# Redesigning a minibinder against an unannotated *Glutamicibacter halophytocola* protein

The target is an unannotated protein from *Glutamicibacter halophytocola*, possibly just one domain of it: MVLGHAFDIPGITVDTHFGRLSRRFEWTKSMDPVKVELEVGELIPQKEWTNLSQRMIWHGRRICHSRKPACGACPLAKICPSVGIGEMDKERAKLLVKTDKDFR

The starting design is a 78-residue helical minibinder: MKKLDKIFDEFEKAFEEYVDEASKLLLEIEKKNKNSKEYKKLSASIFMYAIGNGMFLHEMKEMMKEIKKIKKKKKKKQ

Folding the sequences together gives this model.
């Protein structure tokens, strides 16, 4: 039972969406998932790390796409340092936003 | 459903206002402390909560669609 009392070693799940967004938000410059985890972990309270991963993946799949992010429909547009790398026209950006039907 | 729709609209407006005011605060702090660790932490937290609010609003909208479907099926069976 000593192992059942081992330290809880929480981490941040860094997939391609997480990495892309953390670089676009300028939280990190790194392409190395291990460094991304460490650098972002210094910015976000540990109790939020699970939620952070889920939220970043959600946002990256639906709005902040790899090829043409829907910046004109992004709720973060006013605070994002990378705003404008994607579609800025509000009507065209809305057409790029993906829904649950798009993920099969 | 009318009351729930109205409450949802109020949440959407409050979220938009939150992002607007947060952007003003970030710009104000950026001018004084852009490279500070405190600024970076605050900015990252605001991003995380703004994404979370957007996600929750999306899920609420989907739930409201399902409620409308259930009510429509009950009328059809009458």
């Amino acid at each position: 039972m000593v192992l059942g009392h081992a330290f809880d070693i929480p981490g941040i799940t860094v997939d391609t969406h997480f990495g892309r967004l953390s670089r676009r938000f300028e939280w990190t410059k790194s392409m190395d998932p291990v460094k991304v985890e460490l650098e972002v972990g210094e910015l976000i309270p540990q109790k939020e790390w699970t939620n952070l991963s889920q939220r970043m993946i959600w946002h990256g799949r639906r709005i902040c796409h790899s090829r043409k992010p829907a910046c004109g429909a992004c709720p973060l547009a006013k605070i994002c340092p990378s705003v404008g790398i994607g579609e800025m026209d509000k009507e065209r950006a809305k057409l790029l936003v993906k829904t649950d039907k798009d993920f099969r | 459903m009318k009351k729930l729709d109205k409450i949802f609209d109020e949440f959407e407006k409050a979220f938009e206002e939150y992002v607007d005011e947060a952007s003003k605060l970030l710009l104000e702090i950026e001018k004084k402390n852009k490279n500070s660790k405190e600024y970076k932490k605050l900015s990252a937290s605001i991003f995380m909560y703004a994404i979370g609010n957007g996600m929750f609003l999306h899920e609420m909208k989907e739930m409201m669609k399902e409620i409308k479907k259930i009510k429509k099926k009950k009328k059809k069976k009458q």

At the outset, the binder's second helix lies across a largely hydrophobic target surface that includes Phe25, Trp27, Leu43, Ile44 and Leu76, and continues past the target's Arg55 and Trp58. The first helix rests against the target's Pro75, Lys78 and Ile79.

All structures, and the effects of every sequence change, are computed rather than measured. Each mutant is built from and compared with the best design so far, called the baseline.

## 1. Ile46Val/Phe47His/Ile51Arg

In mutant Ile46Val/Phe47His/Ile51Arg, predicted target binding is greatly diminished. The model finds no reliable bound arrangement. In the baseline, binder Ile46 only grazes the target, but Phe47 nestles among the target's Phe25, Trp27, Leu76, Ile79 and Cys80, and binder Ile51 meets the target's Phe25, Arg55, His59 and Leu76. Burying polar or charged groups costs them their water, which probably makes histidine and arginine poor fits here.

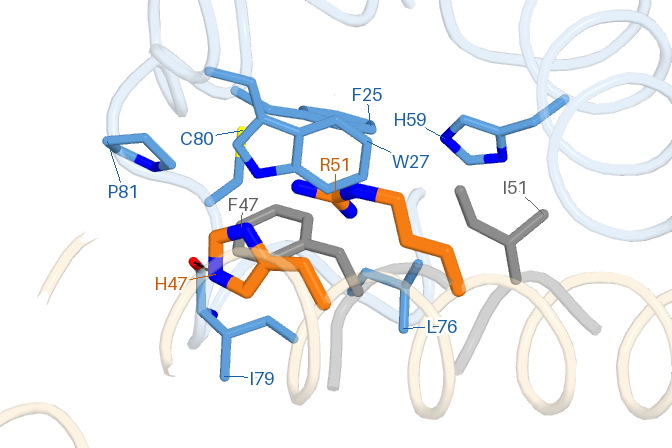
Phe47His and Ile51Arg near the target's Phe25, Trp27, His59 and Leu76, with old side chains gray, new ones orange and target residues blue. Here and below, any dashes link polar atoms that lie close in one sampled model; a bond that most other predictions lack is treated as absent in the text.

## 2. Ala22Lys/Gly54Asn

The Ala22Lys/Gly54Asn mutant is predicted to bind the target better. Binder Gly54, with no side chain, hardly reached the target's Trp58, whereas Asn54 lies against both Trp58 and Pro75. Binder Lys22 makes no lasting contact, and the first helix trades some packing on the target's Pro75 and Lys78 for packing on Ile79. Filling space at position 54 is a plausible cause, though neither replacement is tested alone. Both enter the baseline.

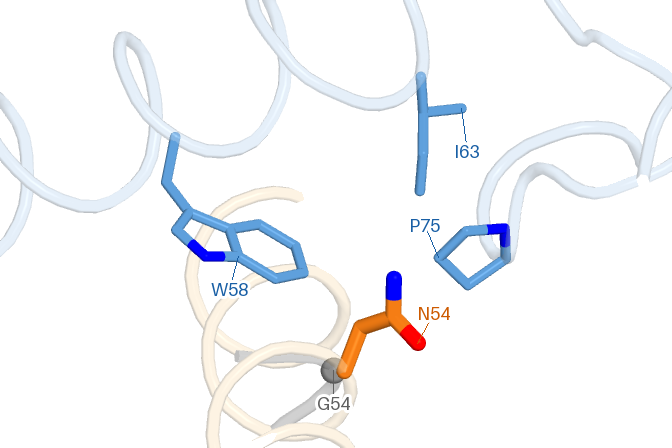
Gly54Asn beside the target's Trp58, Ile63 and Pro75.

## 3. Ser23Gln/Lys41His/Phe47Glu

Next comes Ser23Gln/Lys41His/Phe47Glu, which badly hurts predicted binding. No convincing complex emerges. Binder Ser23 and Lys41 had rested on the target's Ile79 and Leu43, respectively. The likeliest culprit is binder Glu47, which would put a negative charge in the hydrophobic pocket that phenylalanine filled.

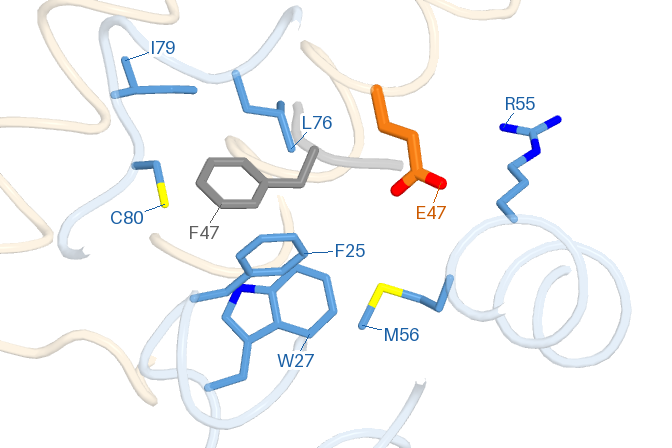
Phe47Glu, laid onto the earlier design's pose, near the target's Phe25, Trp27, Leu76 and Ile79.

## 4. Phe47Leu/Met48His

Consider Phe47Leu/Met48His. Relative to the baseline, predicted affinity is neither clearly raised nor lowered. Binder Leu47 keeps the pocket contacts except the target's Cys80, suggesting that an aromatic ring is dispensable. Binder His48 retains methionine's packing on the target's Ile44, Glu48 and Leu52, and hydrogen-bonds to Arg55, but no longer packs against Asn51 or Arg55. The baseline stands.

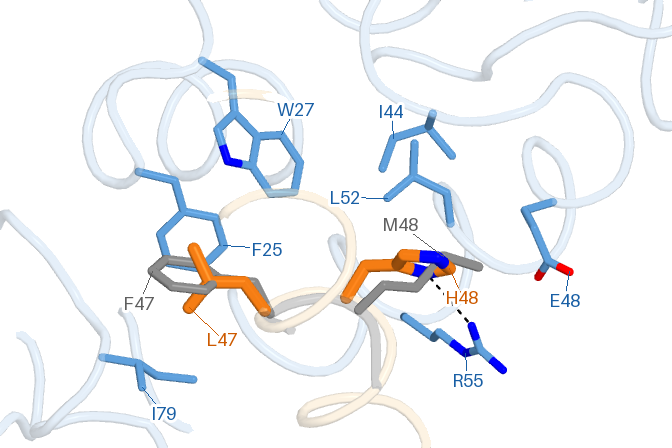
Phe47Leu and Met48His with the target's Phe25, Trp27, Glu48 and Arg55.

## 5. Ser23Ala/Lys41His/Phe47Leu

The Ser23Ala/Lys41His/Phe47Leu mutant is expected to engage the target about as strongly as the baseline does. Binder Ala23 touches the target's Lys78 instead of Ile79, His41 takes over lysine's contact with the target's Leu43, and Leu47 still meets the target's Phe25, Trp27 and Ile79. Nothing is carried forward, but the tolerance of His41 strengthens the suspicion of Glu47 in mutant 3.

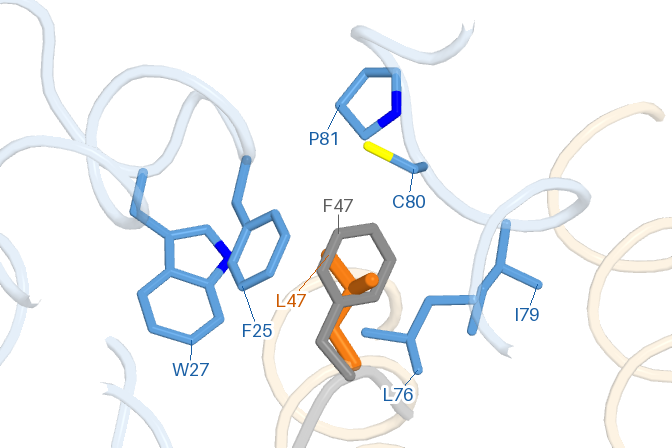
Phe47Leu among the target's Phe25, Trp27, Leu76 and Ile79.

## 6. Met48His/Ile51Leu/His58Thr

In mutant Met48His/Ile51Leu/His58Thr, predicted target binding is enhanced. Binder His48 gives up the target's Ile44 but forms side-chain hydrogen bonds to its Glu48 and Arg55. Histidine can both donate and accept such bonds, which suits a patch with both charges. Binder Leu51 exchanges the target's Arg55 for Met56 while keeping His59 and Leu76. Binder Thr58 stays on the target's Trp58, which gains a hydrogen bond from the binder's Glu59.

His48 brought no gain in mutant 4, so the benefit may lie in its partners or in the combination. All three join the baseline.

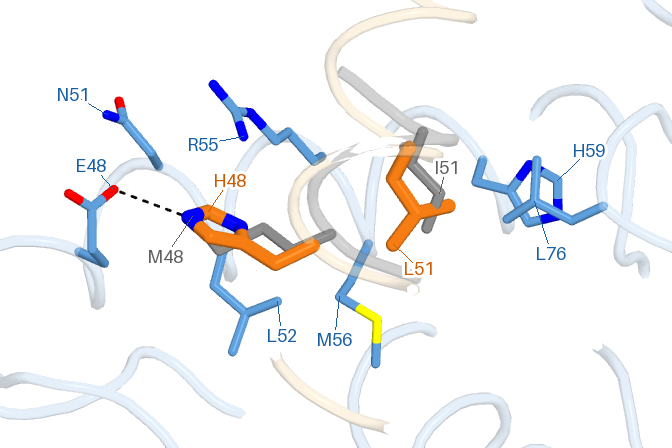
Met48His and Ile51Leu with the target's Glu48, Arg55, Met56, His59 and Leu76.

## 7. Leu26Asn/Lys40Glu/Ala44Leu

The Leu26Asn/Lys40Glu/Ala44Leu mutant is predicted to bind far worse. The model cannot place it with confidence. Binder Ala44 sat close against the target's Trp27, Leu43 and Ile44, where leucine may not fit. The binder also loses Leu26, a hydrophobic partner for the target's Ile79, and reverses the charge of Lys40, which lay on the target's Leu43. Any of these could contribute.

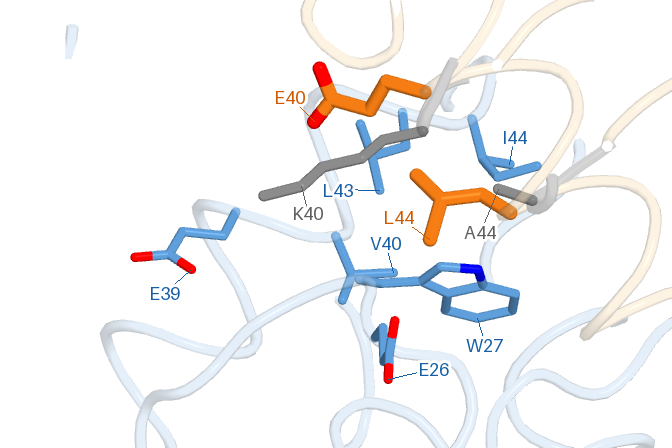
Ala44Leu and Lys40Glu, laid onto the earlier design's pose, near the target's Glu26, Trp27, Leu43 and Ile44.

## 8. Phe47Leu/Lys75Gly

Here the replacements are Phe47Leu/Lys75Gly, which neither help nor hurt predicted binding appreciably. Binder position 75 has no stable contact before or after. Binder Leu47 loses the target's Leu76 and Cys80, but the binder's Val19 and Ile46 now reach the target's Ile79, and its Leu51 reaches Phe25. These neighbors may compensate for the smaller side chain. The baseline is unchanged.

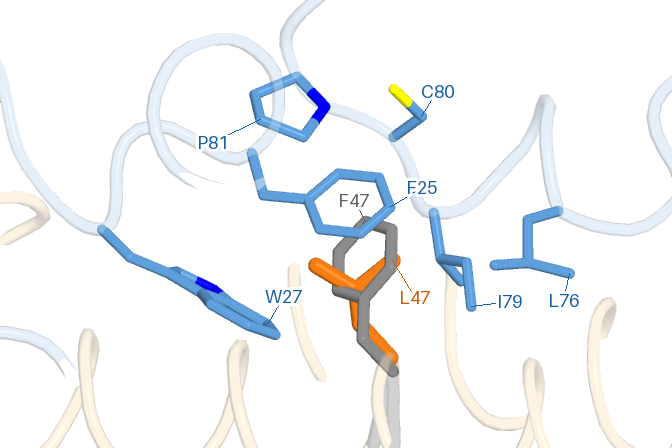
Phe47Leu near the target's Phe25, Trp27, Ile79 and Cys80.

## 9. Lys22Ser/Phe47Leu/Asn53Thr

Consider Lys22Ser/Phe47Leu/Asn53Thr. Predicted affinity is raised over the baseline. Binder Leu47 again settles on the target's Phe25, Trp27 and Ile79, with binder Val19 and Leu51 gaining the same contacts as in mutant 8. Binder position 22 still only brushes the target's Ile79, and position 53 stays clear of the target. The contacts therefore do not explain why this combination does better. All three replacements are kept.

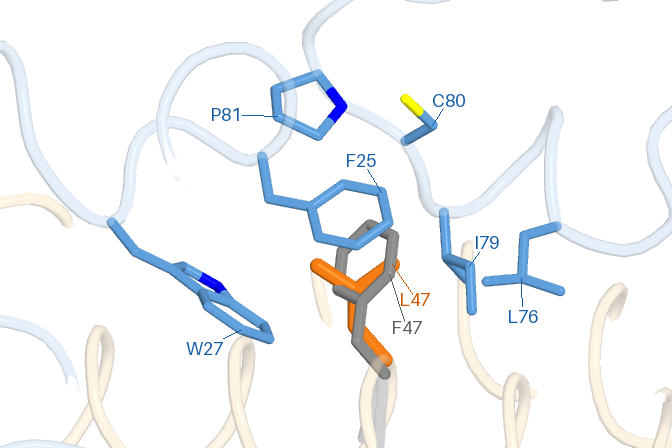
Phe47Leu in the pocket lined by the target's Phe25, Trp27 and Ile79.

## 10. Lys40Leu/Ser43Arg/Ser45Ala

The Lys40Leu/Ser43Arg/Ser45Ala mutant is modelled to engage the target about as strongly as the baseline does. Binder Arg43 makes a new salt bridge to the target's Glu26, while positions 40 and 45 still only skim the target's Leu43 and Ile44. A salt bridge at an interface's edge competes with water, which may explain the lack of gain. None is adopted.

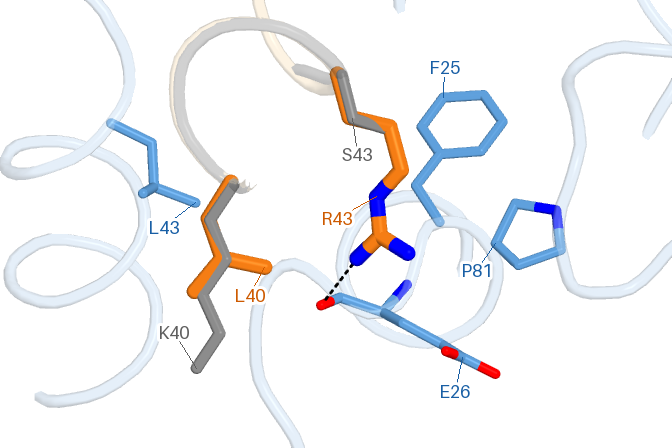
Ser43Arg and Lys40Leu near the target's Phe25, Glu26 and Leu43.

## 11. Lys3Glu/Val19Ile

In mutant Lys3Glu/Val19Ile, predicted target binding is preserved. Binder position 3 has no regular partner with either charge, and Ile19 leans on the target's Ile79 just as valine did. The extra carbon finds no new residue to touch, and the baseline stays.

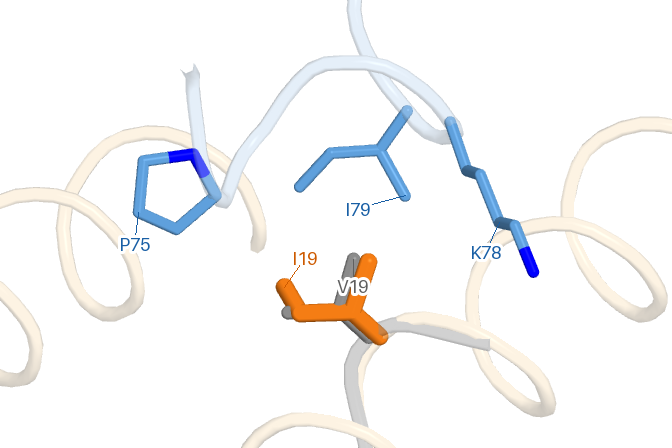
Val19Ile beside the target's Pro75, Lys78 and Ile79.

## 12. Lys40Leu/Leu51Tyr/Met55Leu

The Lys40Leu/Leu51Tyr/Met55Leu mutant is predicted to bind the target worse. Binder Leu40 remains marginal, and Leu55 keeps methionine's contacts with the target's Arg55 and Trp58. Binder Tyr51 extends to the target's Trp27 and Arg55, but binder His48 loses its hydrogen bond and packing with that arginine. The bulky ring may disturb its neighbor's interactions, so touching more residues need not be an advantage.

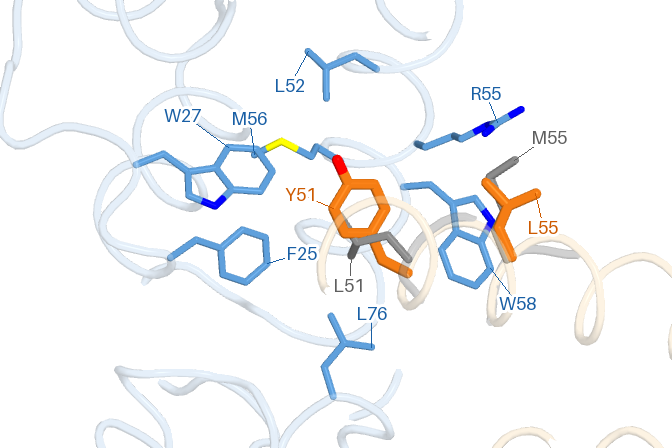
Leu51Tyr and Met55Leu with the target's Phe25, Trp27, Arg55 and Trp58.

## 13. Val19Ala/Lys40Tyr/Leu51His

We turn to Val19Ala/Lys40Tyr/Leu51His, which severely hurts predicted binding. Binder Ala19 keeps only a glancing contact with the target's Ile79, and Tyr40 stays peripheral. Binder His51 trades the target's Met56 for Arg55, and binder Ala50 comes off the target's Leu76. A polar ring in this largely hydrophobic spot is a likely liability, although the shortened side chain at 19 may add to it.

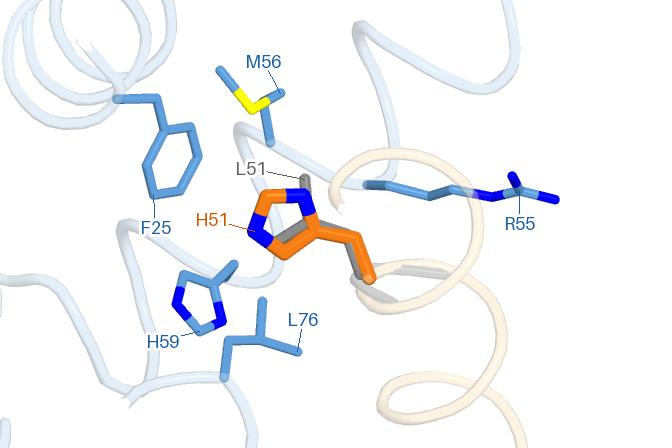
Leu51His among the target's Phe25, Arg55, Met56, His59 and Leu76.

## 14. Ser23Pro/Leu26Val

Consider Ser23Pro/Leu26Val. Relative to the baseline, predicted affinity is lowered. Binder Val26 no longer reaches the target's Ile79 as leucine did, and position 23 moves from the target's Lys78 to Ile79. Proline lacks a backbone amide hydrogen and may distort the first helix. Farther away, binder His48 loses its hydrogen bond to the target's Glu48.

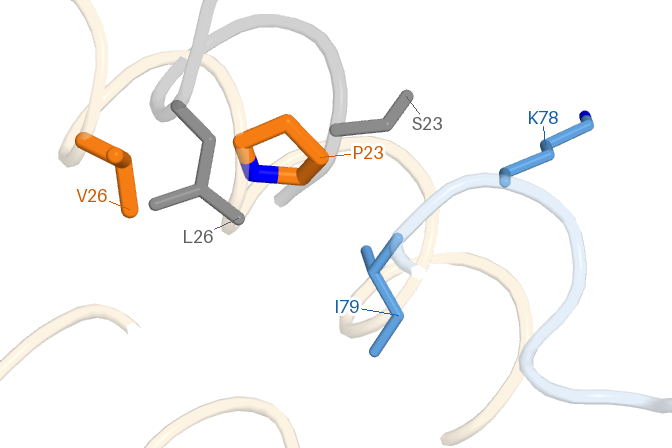
Ser23Pro and Leu26Val beside the target's Lys78 and Ile79.

## 15. Val19Ile/Ser43Arg

The Val19Ile/Ser43Arg mutant is expected to engage the target about as strongly as the baseline does. Binder Ile19 again keeps valine's contact with the target's Ile79. Binder Arg43 now hydrogen-bonds to the backbone of the target's Phe25, a different partner from that in mutant 10, suggesting that it has no strongly preferred place. Neither is retained.

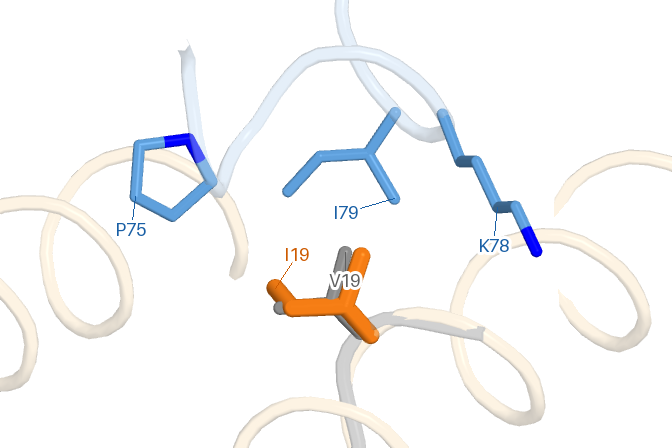
Val19Ile near the target's Pro75, Lys78 and Ile79.

## 16. Leu47Phe/Asn54Ser/Lys69Glu

In mutant Leu47Phe/Asn54Ser/Lys69Glu, predicted target binding is diminished. The restored binder Phe47 adds the target's Cys80 and Pro81, but binder Leu51 loses the target's Phe25, and binder Glu59 loses its hydrogen bond to Trp58. Binder Ser54 still touches the target's Pro75, and position 69 remains out of contact. Phenylalanine served well in earlier baselines, so the decline may reflect its present surroundings or the other replacements.

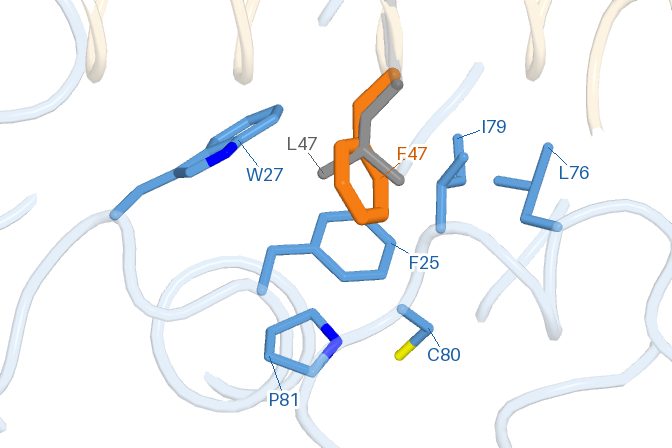
Leu47Phe with the target's Phe25, Trp27, Ile79, Cys80 and Pro81.

## 17. Asp20His/Leu26Ala/Glu59Arg

The Asp20His/Leu26Ala/Glu59Arg mutant is predicted to bind worse. Binder His20 forfeits aspartate's salt bridge to the target's Lys78, and Ala26 falls short of the target's Ile79. Binder Arg59 removes a like-charge pairing with the target's Asp100, but also gives up the hydrogen bond to Trp58. These losses apparently outweigh both that relief and a new salt bridge between binder Glu62 and target Arg62.

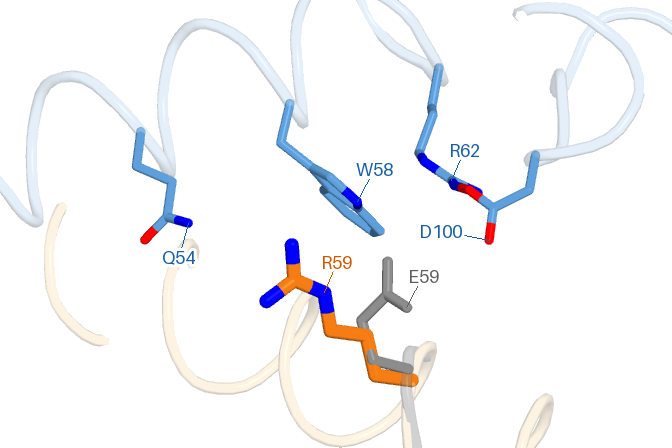
Glu59Arg near the target's Trp58, Arg62 and Asp100.

## 18. Asp20Glu/Ser23Trp/His48Tyr

Now take Asp20Glu/Ser23Trp/His48Tyr, which hurts predicted binding. Binder Glu20 and Trp23 maintain their predecessors' interactions with the target's Lys78, and binder Tyr48 reproduces histidine's packing and its hydrogen bonds to the target's Glu48 and Arg55. The salt bridge between binder Lys37 and target Glu42 disappears, but otherwise the contacts offer little explanation.

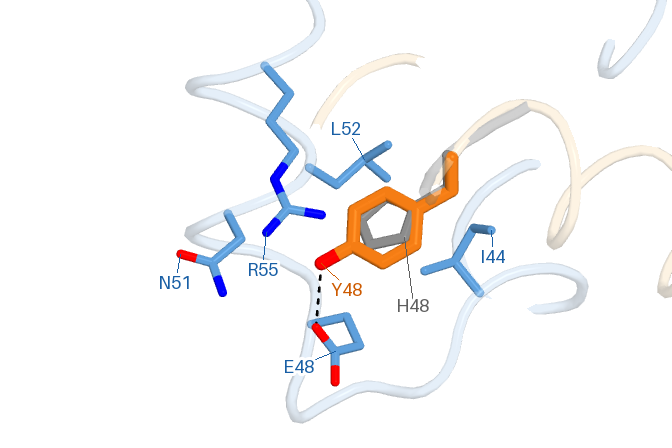
His48Tyr with the target's Ile44, Glu48, Asn51, Leu52 and Arg55.

## The best design

The best design overall is mutant 9: MKKLDKIFDEFEKAFEEYVDESSKLLLEIEKKNKNSKEYKKLSASILHYALGTNMFLTEMKEMMKEIKKIKKKKKKKQ

It differs from the start by Ala22Ser/Phe47Leu/Met48His/Ile51Leu/Asn53Thr/Gly54Asn/His58Thr. It is predicted to bind far better than the starting design, with a confidently modelled interface.

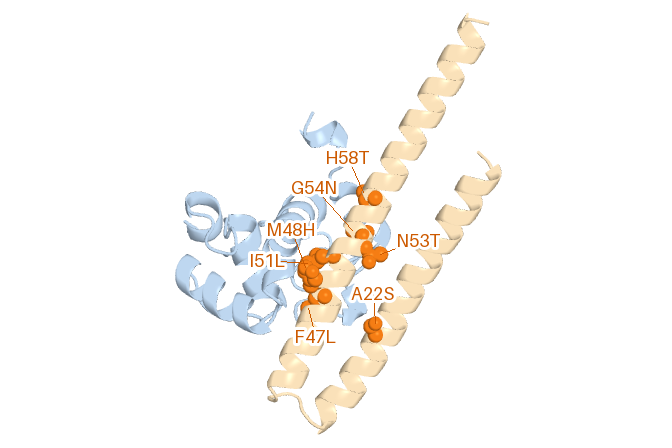
The final complex, with the target pale blue, the binder pale orange and side chains that differ from the start as orange spheres.

## What this target wants from a binder

The predictions favor a hydrophobic center on the second helix. Binder position 47 takes leucine or phenylalanine against the target's Phe25, Trp27 and Ile79, and position 51 takes leucine or isoleucine near the target's His59 and Leu76. Alanine suits binder position 44, close against the target's Trp27 and Leu43.

Around this center, the favored design has His48 hydrogen-bonding to the target's Glu48 and Arg55, Asn54 on the target's Pro75, and Met55, Thr58 and Glu59 around the target's Trp58. On the first helix, it has Val19 and Leu26 on the target's Ile79, with Asp20 and a small residue at 23 facing the target's Lys78.

The predictions argue against histidine or a charged residue at binder positions 47 and 51, and against shortening Leu26. More tentatively, they disfavor extra bulk at 44, tyrosine at 48 or 51, and proline in the first helix. An added polar contact from binder position 43 brings no predicted gain. Because every mutant combines replacements, these preferences are inferences from the pattern as a whole.